Fitting a helical minibinder to a phage tail assembly chaperone

A binder at this site must cover a patch of leucines and prolines while accommodating the amides and charged groups around it. Burying hydrocarbon is generally favorable, but burying a polar group without a partner is costly. The target is the phage tail assembly chaperone protein (TAC), and the binder has 64 residues and two helices. All structures and outcomes here come from computation, not experiment.

Target sequence: MSKTNHGTTYVVVGDDKHELRLTLKAVKGIEARFGGLAPALHEVQKLSLGATAAVIAIGSGMSTKPKDIEALEEQIFDAGLGNVAPEVLPYLLSALNPAGKSDEEVEKEAAAGNE

Starting binder: APKLHQARIMVRMMPETVPEKLREAGEDPRQLREVVTIAEGFSRTIARLLAQAVEEIKEELAAQ

In silico complex, binder last:
Amino acid sequence: MSKTNHGTTYVVVGDDKHELRLTLKAVKGIEARFGGLAPALHEVQKLSLGATAAVIAIGSGMSTKPKDIEALEEQIFDAGLGNVAPEVLPYLLSALNPAGKSDEEVEKEAAAGNE
Amino acid sequence: APKLHQARIMVRMMPETVPEKLREAGEDPRQLREVVTIAEGFSRTIARLLAQAVEEIKEELAAQ
Repeated sequence: MSKTNHGTTYVVVGDDKHELRLTLKAVKGIEARFGGLAPALHEVQKLSLGATAAVIAIGSGMSTKPKDIEALEEQIFDAGLGNVAPEVLPYLLSALNPAGKSDEEVEKEAAAGNE
Repeated sequence: APKLHQARIMVRMMPETVPEKLREAGEDPRQLREVVTIAEGFSRTIARLLAQAVEEIKEELAAQ
């Protein structure tokens, strides 16, 4: 049971390693800020600096006050948005599929012995 | 294998993101370097997800 934390994702910003946990509080925070998990995913996929910072802050349990988000944005900008945003995407993908099942895994279970 | 599924999704994201950034960069060397960083970031994340998927699958097979 404690071997893996499904949905937990580590995102490195410069020298800082942020632990993004898949919790109900984080999911609700993201939904409230973005209007849904899919909108959040799309903004990070399109390399929105603000969206990337907000998801990291919410997922890691950091303060989401405007000044704190702005400070994180500066750190991400300095580290390179291209280095950070792709690491955030798996976290959001896990949030959209919290059971951790893939279409392939569902197909395997239905096929029974995908051998 | 949840990591394999995530990797497949991320592979499909590159054609939706990278060509637009490349188009915006034109022939500007600084913007082109940013596109390199973006492509490298996606590639690195996909590779990590695939490596994790390999380990997940090995564990599943060993448990059979």

Each variant is compared with the reference, the best design so far. Swaps are always in the binder, and residues are the binder's unless marked as the target's.

Q: Pro2 rests on target Gly100, and Arg44 hydrogen-bonds to target Asn83. Are Pro2→Asp and Arg44→Met predicted to harm or help the complex?

A: They are very harmful, and no reliable pose emerges. Methionine cannot replace arginine's hydrogen bond, which may contribute. The start remains the reference.

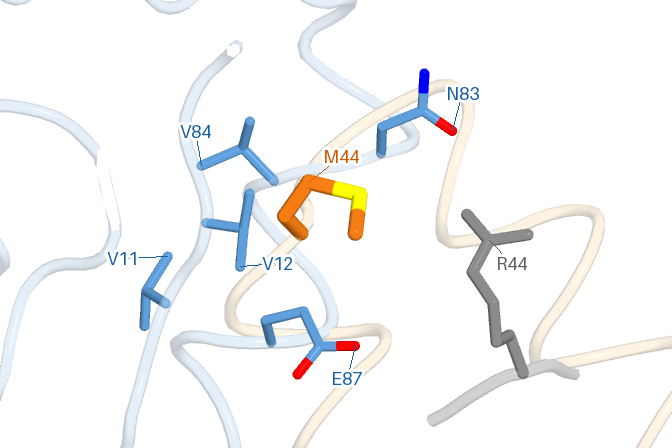
Arg44→Met laid onto the reference pose near target Asn83 and Glu87, with the old side chain gray, the new one orange and target residues blue. The close-ups each come from a single predicted structure, whose polar contacts are dashed; the discussion ignores those that don't recur across predictions.

Q: Glu16 hydrogen-bonds to target Gln45, and Phe42 packs against target Pro86 and Leu89. How does a variant with Pro2→Gly, Glu16→Lys and Phe42→Gly fare in prediction?

A: It fares far worse and is dropped. Its placement is uncertain, but removing the ring plausibly leaves a cavity, and glycine also tends to destabilize helices.

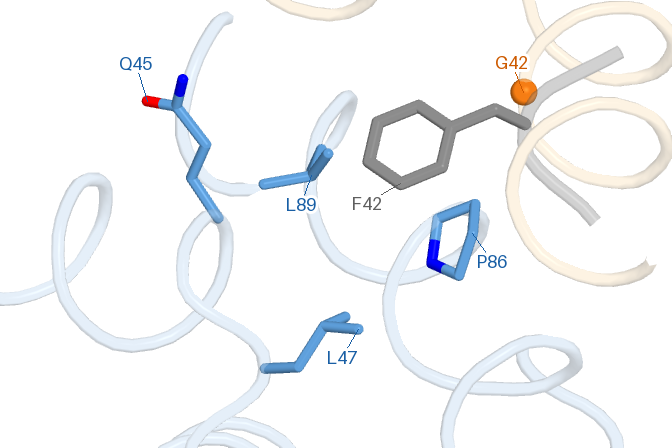
Phe42→Gly beside target Pro86 and Leu89.

Q: Gly41 grazes target Gly82 and Pro86, next to Phe42, while Glu60 has no lasting contact. Do Gly41→Thr, Phe42→Trp and Glu60→Tyr give a stronger predicted partner?

A: No, a weaker one. Trp42 keeps the ring's contacts, and Thr41 hydrogen-bonds to the target's Gly82 backbone. However, Met10 and Thr45 lose target Pro86, and Arg44 loses its hydrogen bond. The added bulk may displace its neighbors.

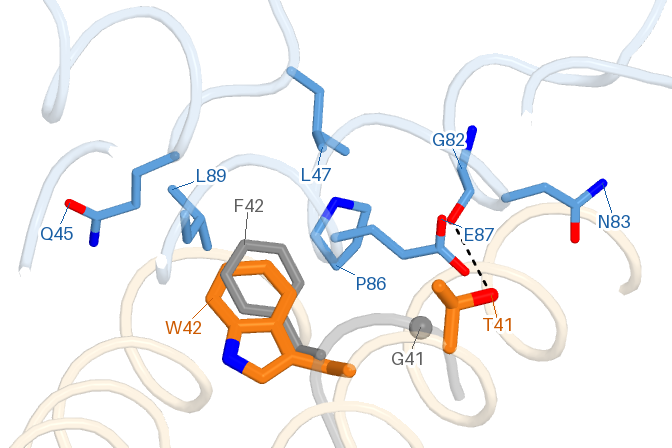
Phe42→Trp and Gly41→Thr near target Gly82, Pro86 and Leu89.

Q: Ile38 covers target Leu47 and Gly82. Is Ile38→Val, with Pro2→Ala and Glu16→Leu, expected to harm or help?

A: The set is harmful. Val38 reaches only target Leu47, Ala2 has no stable contact, and Leu16 trades its hydrogen bond for packing against target Asn114. These small losses may add up.

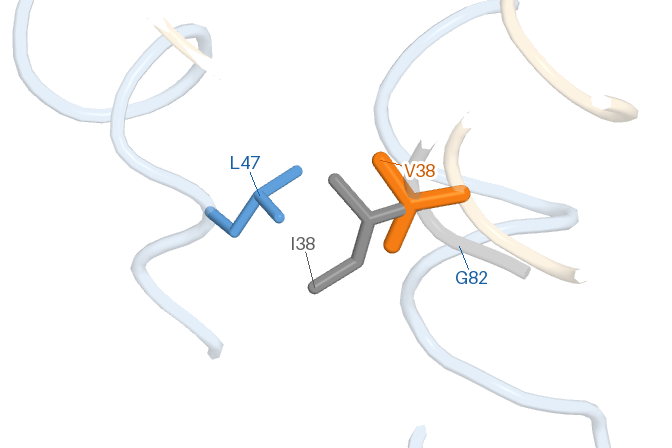
Ile38→Val beside target Leu47 and Gly82.

Q: Ala1 is free of the target, Ile9 lies against target Leu93, and Arg48 forms a salt bridge with target Glu87. How do Ala1→Ser, Ile9→Leu and Arg48→Gln fare in prediction?

A: They fare worse. Leu9 preserves the packing, but neutral Gln48 finds no partner, making the lost charge pair the likeliest cause.

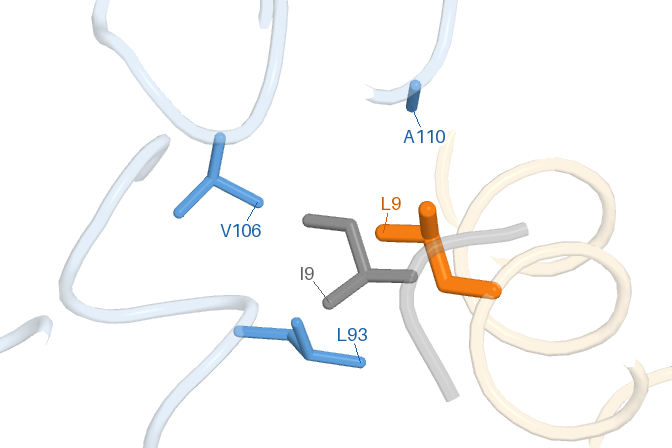
Ile9→Leu near target Leu93 and Val106.

Q: Lys21 leans on target Leu47, and Thr37 on target Gly82. Do Lys21→Leu, Thr37→Gln and Arg44→Gln give a stronger predicted partner?

A: No, a weaker one. The binder shifts: Gln37 keeps its contact, but Leu21 hardly reaches target Leu47, Gln44 is unpaired, and Thr17 loses its hold on target Gln45 and Leu47. This end of the interface seems to loosen.

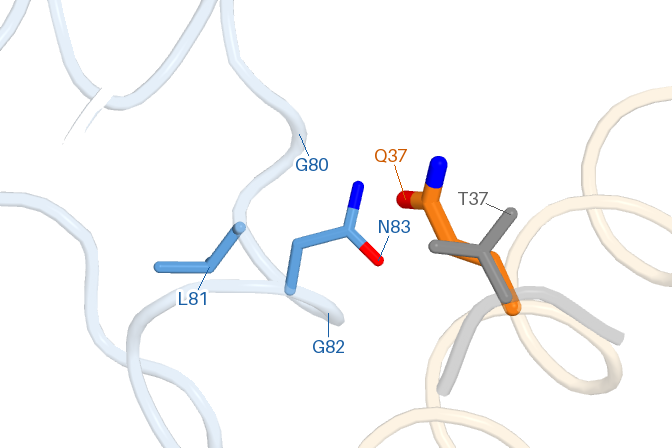
Thr37→Gln near target Gly82 and Asn83.

Q: His5 brushes target Asn97, and Arg12 has no regular partner. Are His5→Arg and Arg12→Glu predicted to harm or help?

A: Neither; they are roughly neutral and are not kept. Arg5 and Arg8 pair with target Asp103, and Glu20 with target Lys46. Such salt bridges may gain little when water competes for the charges.

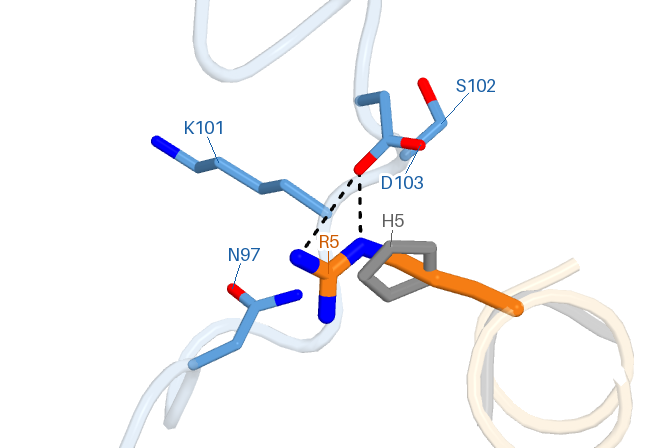
His5→Arg near target Asn97, Ser102 and Asp103.

Q: Pro2, Thr37 and Gly41 each sit by a target glycine. How do Pro2→Arg, Thr37→Ile and Gly41→Ser fare in prediction?

A: They fare far worse. Arg2 hydrogen-bonds to the target backbone at Asn97 and Pro98, and Ser41 at Gly82 and Asn83. Yet the pose moves, Ile37 makes only glancing contact, and Thr45 leaves target Pro86. The new bonds may come at the expense of fit.

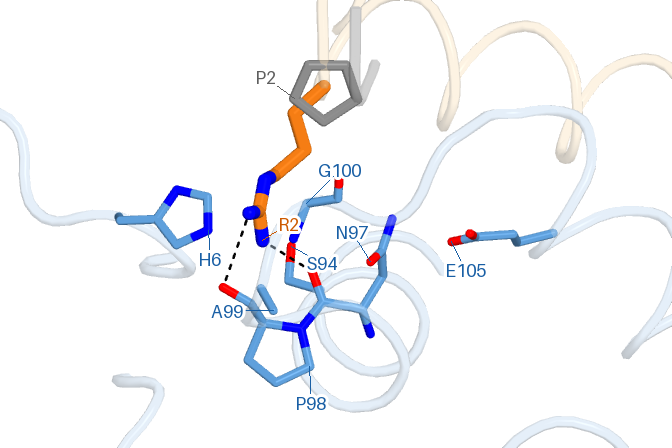
Pro2→Arg near target His6, Asn97 and Pro98.

Q: Leu4 skims target Glu104, Glu16 bonds to target Gln45, and Glu60 is unengaged. Do Leu4→Gln, Glu16→Asp and Glu60→His give a stronger predicted partner?

A: No, a much weaker one. Asp16 seems too short for the hydrogen bond, and neither Gln4 nor His60 engages the target. The contacts alone do not explain so large a drop.

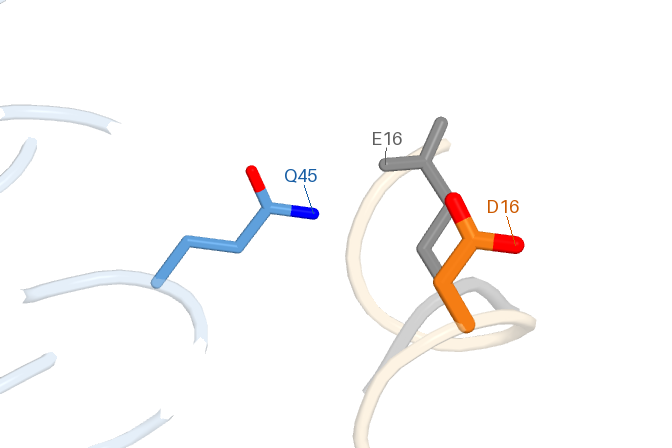
Glu16→Asp beside target Gln45.

Q: Arg8 pairs with target Glu104, and Met13 packs against target Leu41 and Gln45. Are Arg8→Glu, Met13→Phe and Gly41→Asn expected to harm or help?

A: They are very harmful, leaving no trustworthy pose. Glu8 may repel the target's acids, while the larger residues at 13 and 41 may crowd the interface.

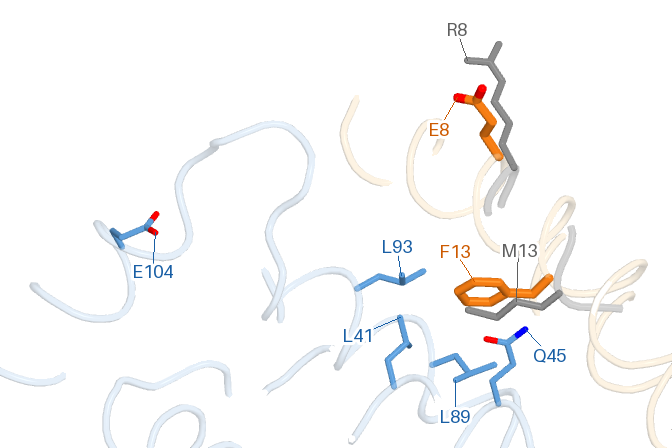
Met13→Phe and Arg8→Glu near target Leu41, Gln45 and Glu104.

Q: His5 lies at the rim, Thr17 bonds to the target's Gln45 backbone and touches target Leu47, and Ala47 has no partner. How do His5→Asn, Thr17→Leu and Ala47→Glu fare in prediction?

A: They fare better, and this variant becomes the reference. Asn5 meets target Asp103, Leu17 keeps only the packing, and Arg8 and Arg12 pair with target Glu107. Meanwhile Pro2 loses target Gly100, Met13 loses target Leu41, and Glu16 loses its hydrogen bond. A better fit along the acidic edge may outweigh those losses, though no swap is isolated.

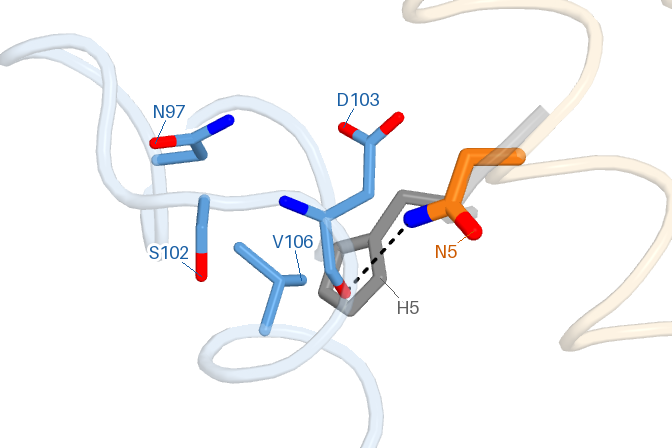
His5→Asn near target Asn97 and Asp103.

Q: Leu49 rests on target Pro90, while Glu55 and Glu59 have no lasting contacts. Do Leu49→Tyr, Glu55→Arg and Glu59→Leu give a stronger predicted partner?

A: No, a much weaker one, without a dependable pose. Tyrosine may be too bulky there, or the other swaps may disturb the binder itself.

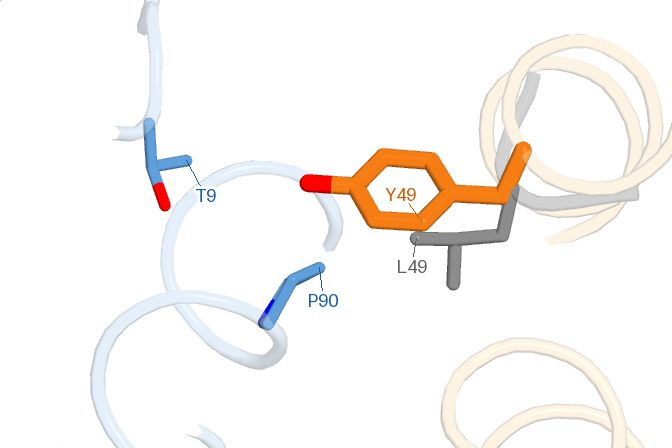
Leu49→Tyr near target Thr9 and Pro90.

Q: Ile9 now touches target Leu93 and Glu107. Is Ile9→Val, with Glu59→Val outside the interface, predicted to harm or help?

A: Neither; the pair is roughly neutral, so the reference stands. Val9 still covers target Leu93, though it and Arg8 both lose target Glu107. A smaller hydrophobic residue apparently suffices.

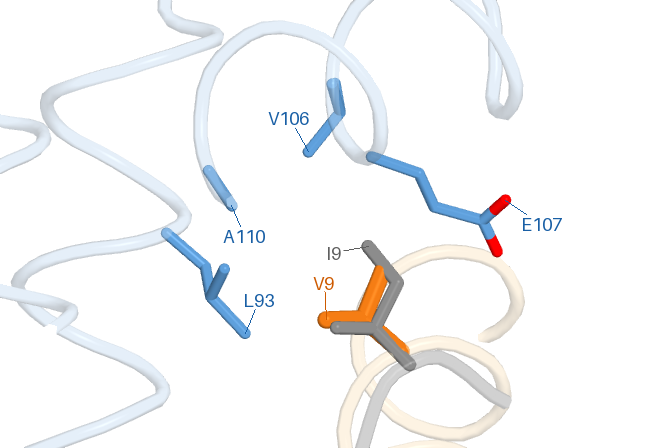
Ile9→Val near target Leu93 and Glu107.

Q: Ser43 has no target partner, and Thr45 sits on target Pro86 and Pro90. How do Ser43→Ala and Thr45→Val fare in prediction?

A: They fare better, and both are carried forward. Val45 packs against both prolines and target Glu87, and Arg48 regains its salt bridge to that glutamate. Replacing a hydroxyl with a methyl probably suits the nonpolar rings, while alanine may steady the helix.

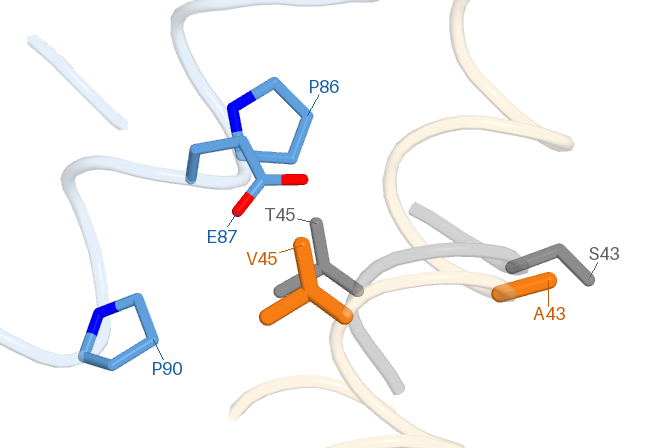
Thr45→Val and Ser43→Ala, with target Pro86, Glu87 and Pro90.

Q: Leu17 contacts target Leu47, while Pro15 and Pro19 have no steady contacts. Do Pro15→Arg, Leu17→Thr and Pro19→Gly give a stronger predicted partner?

A: Yes, and it becomes the reference. Thr17 and Glu16 recover their hydrogen bonds to target Gln45, Lys21 returns to target Leu47, and Met10 moves from target Pro86 to Leu93. Removing prolines may let the helix settle. Since both directions of the swap at 17 accompany gains, threonine cannot take sole credit.

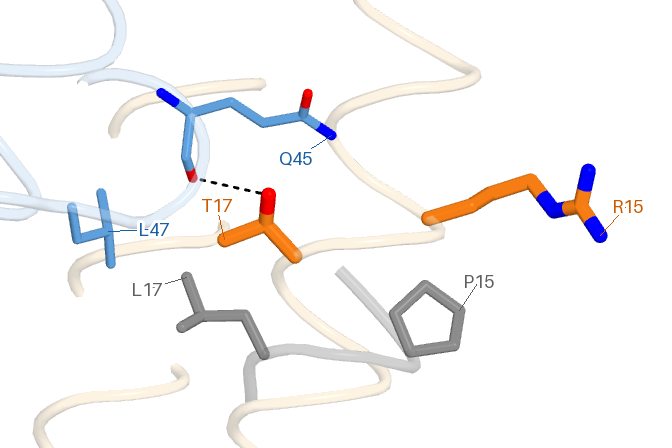
Leu17→Thr and Pro15→Arg, with target Gln45 and Leu47.

Q: Gln6 touches target Leu93 and hydrogen-bonds to target Ser94, while Met10 spans target Leu89, Pro90 and Leu93. Are Gln6→Val and Met10→Phe expected to harm or help?

A: They are very harmful and are dropped. Val6 cannot make the hydrogen bond, and Phe10 exchanges target Leu93 for Pro86. Arg8 and Ile9 gain contacts, but Lys21, Thr37 and Arg48 lose theirs, suggesting that the rigid ring may tilt the binder.

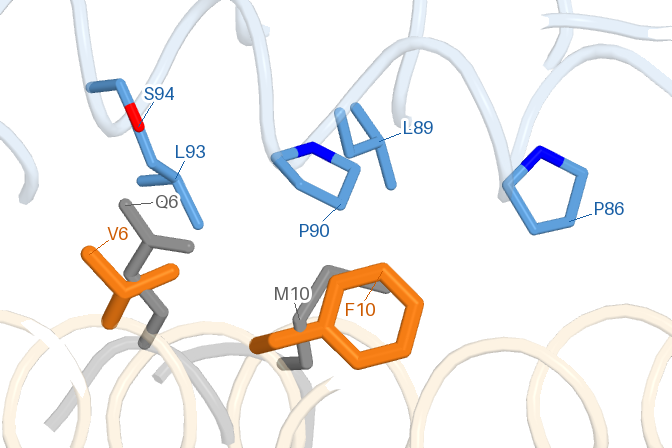
Met10→Phe and Gln6→Val near target Pro86, Pro90, Leu93 and Ser94.

The best design overall carries His5→Asn, Pro15→Arg, Pro19→Gly, Ser43→Ala, Thr45→Val and Ala47→Glu. It is predicted to be far better than the start, with a confidently modelled interface.

Final binder: APKLNQARIMVRMMRETVGEKLREAGEDPRQLREVVTIAEGFARVIERLLAQAVEEIKEELAAQ

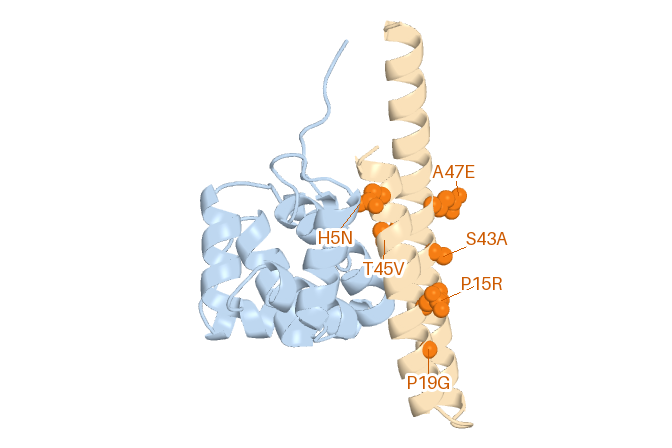
The final complex, with the target pale blue, the binder pale orange and side chains that differ from the start as orange spheres.

Although swaps are only tested in groups, the predictions favor a closely fitted nonpolar center. That means isoleucine or valine at 9, flexible methionines at 10 and 13, Phe42, Val45 and Leu49 over the target's Leu41, Pro86, Leu89, Pro90 and Leu93, with Ile38 against target Leu47.

Around it, they favor polar side chains with enough reach: Gln6 for target Ser94, Glu16 for target Gln45, Arg44 for target Asn83, and Arg48 and Arg8 for target Glu87 and Glu107. They argue against any side chain at Gly41, larger aromatics in the center, stripping away Phe42's ring, and adding polar contacts at the cost of existing packing.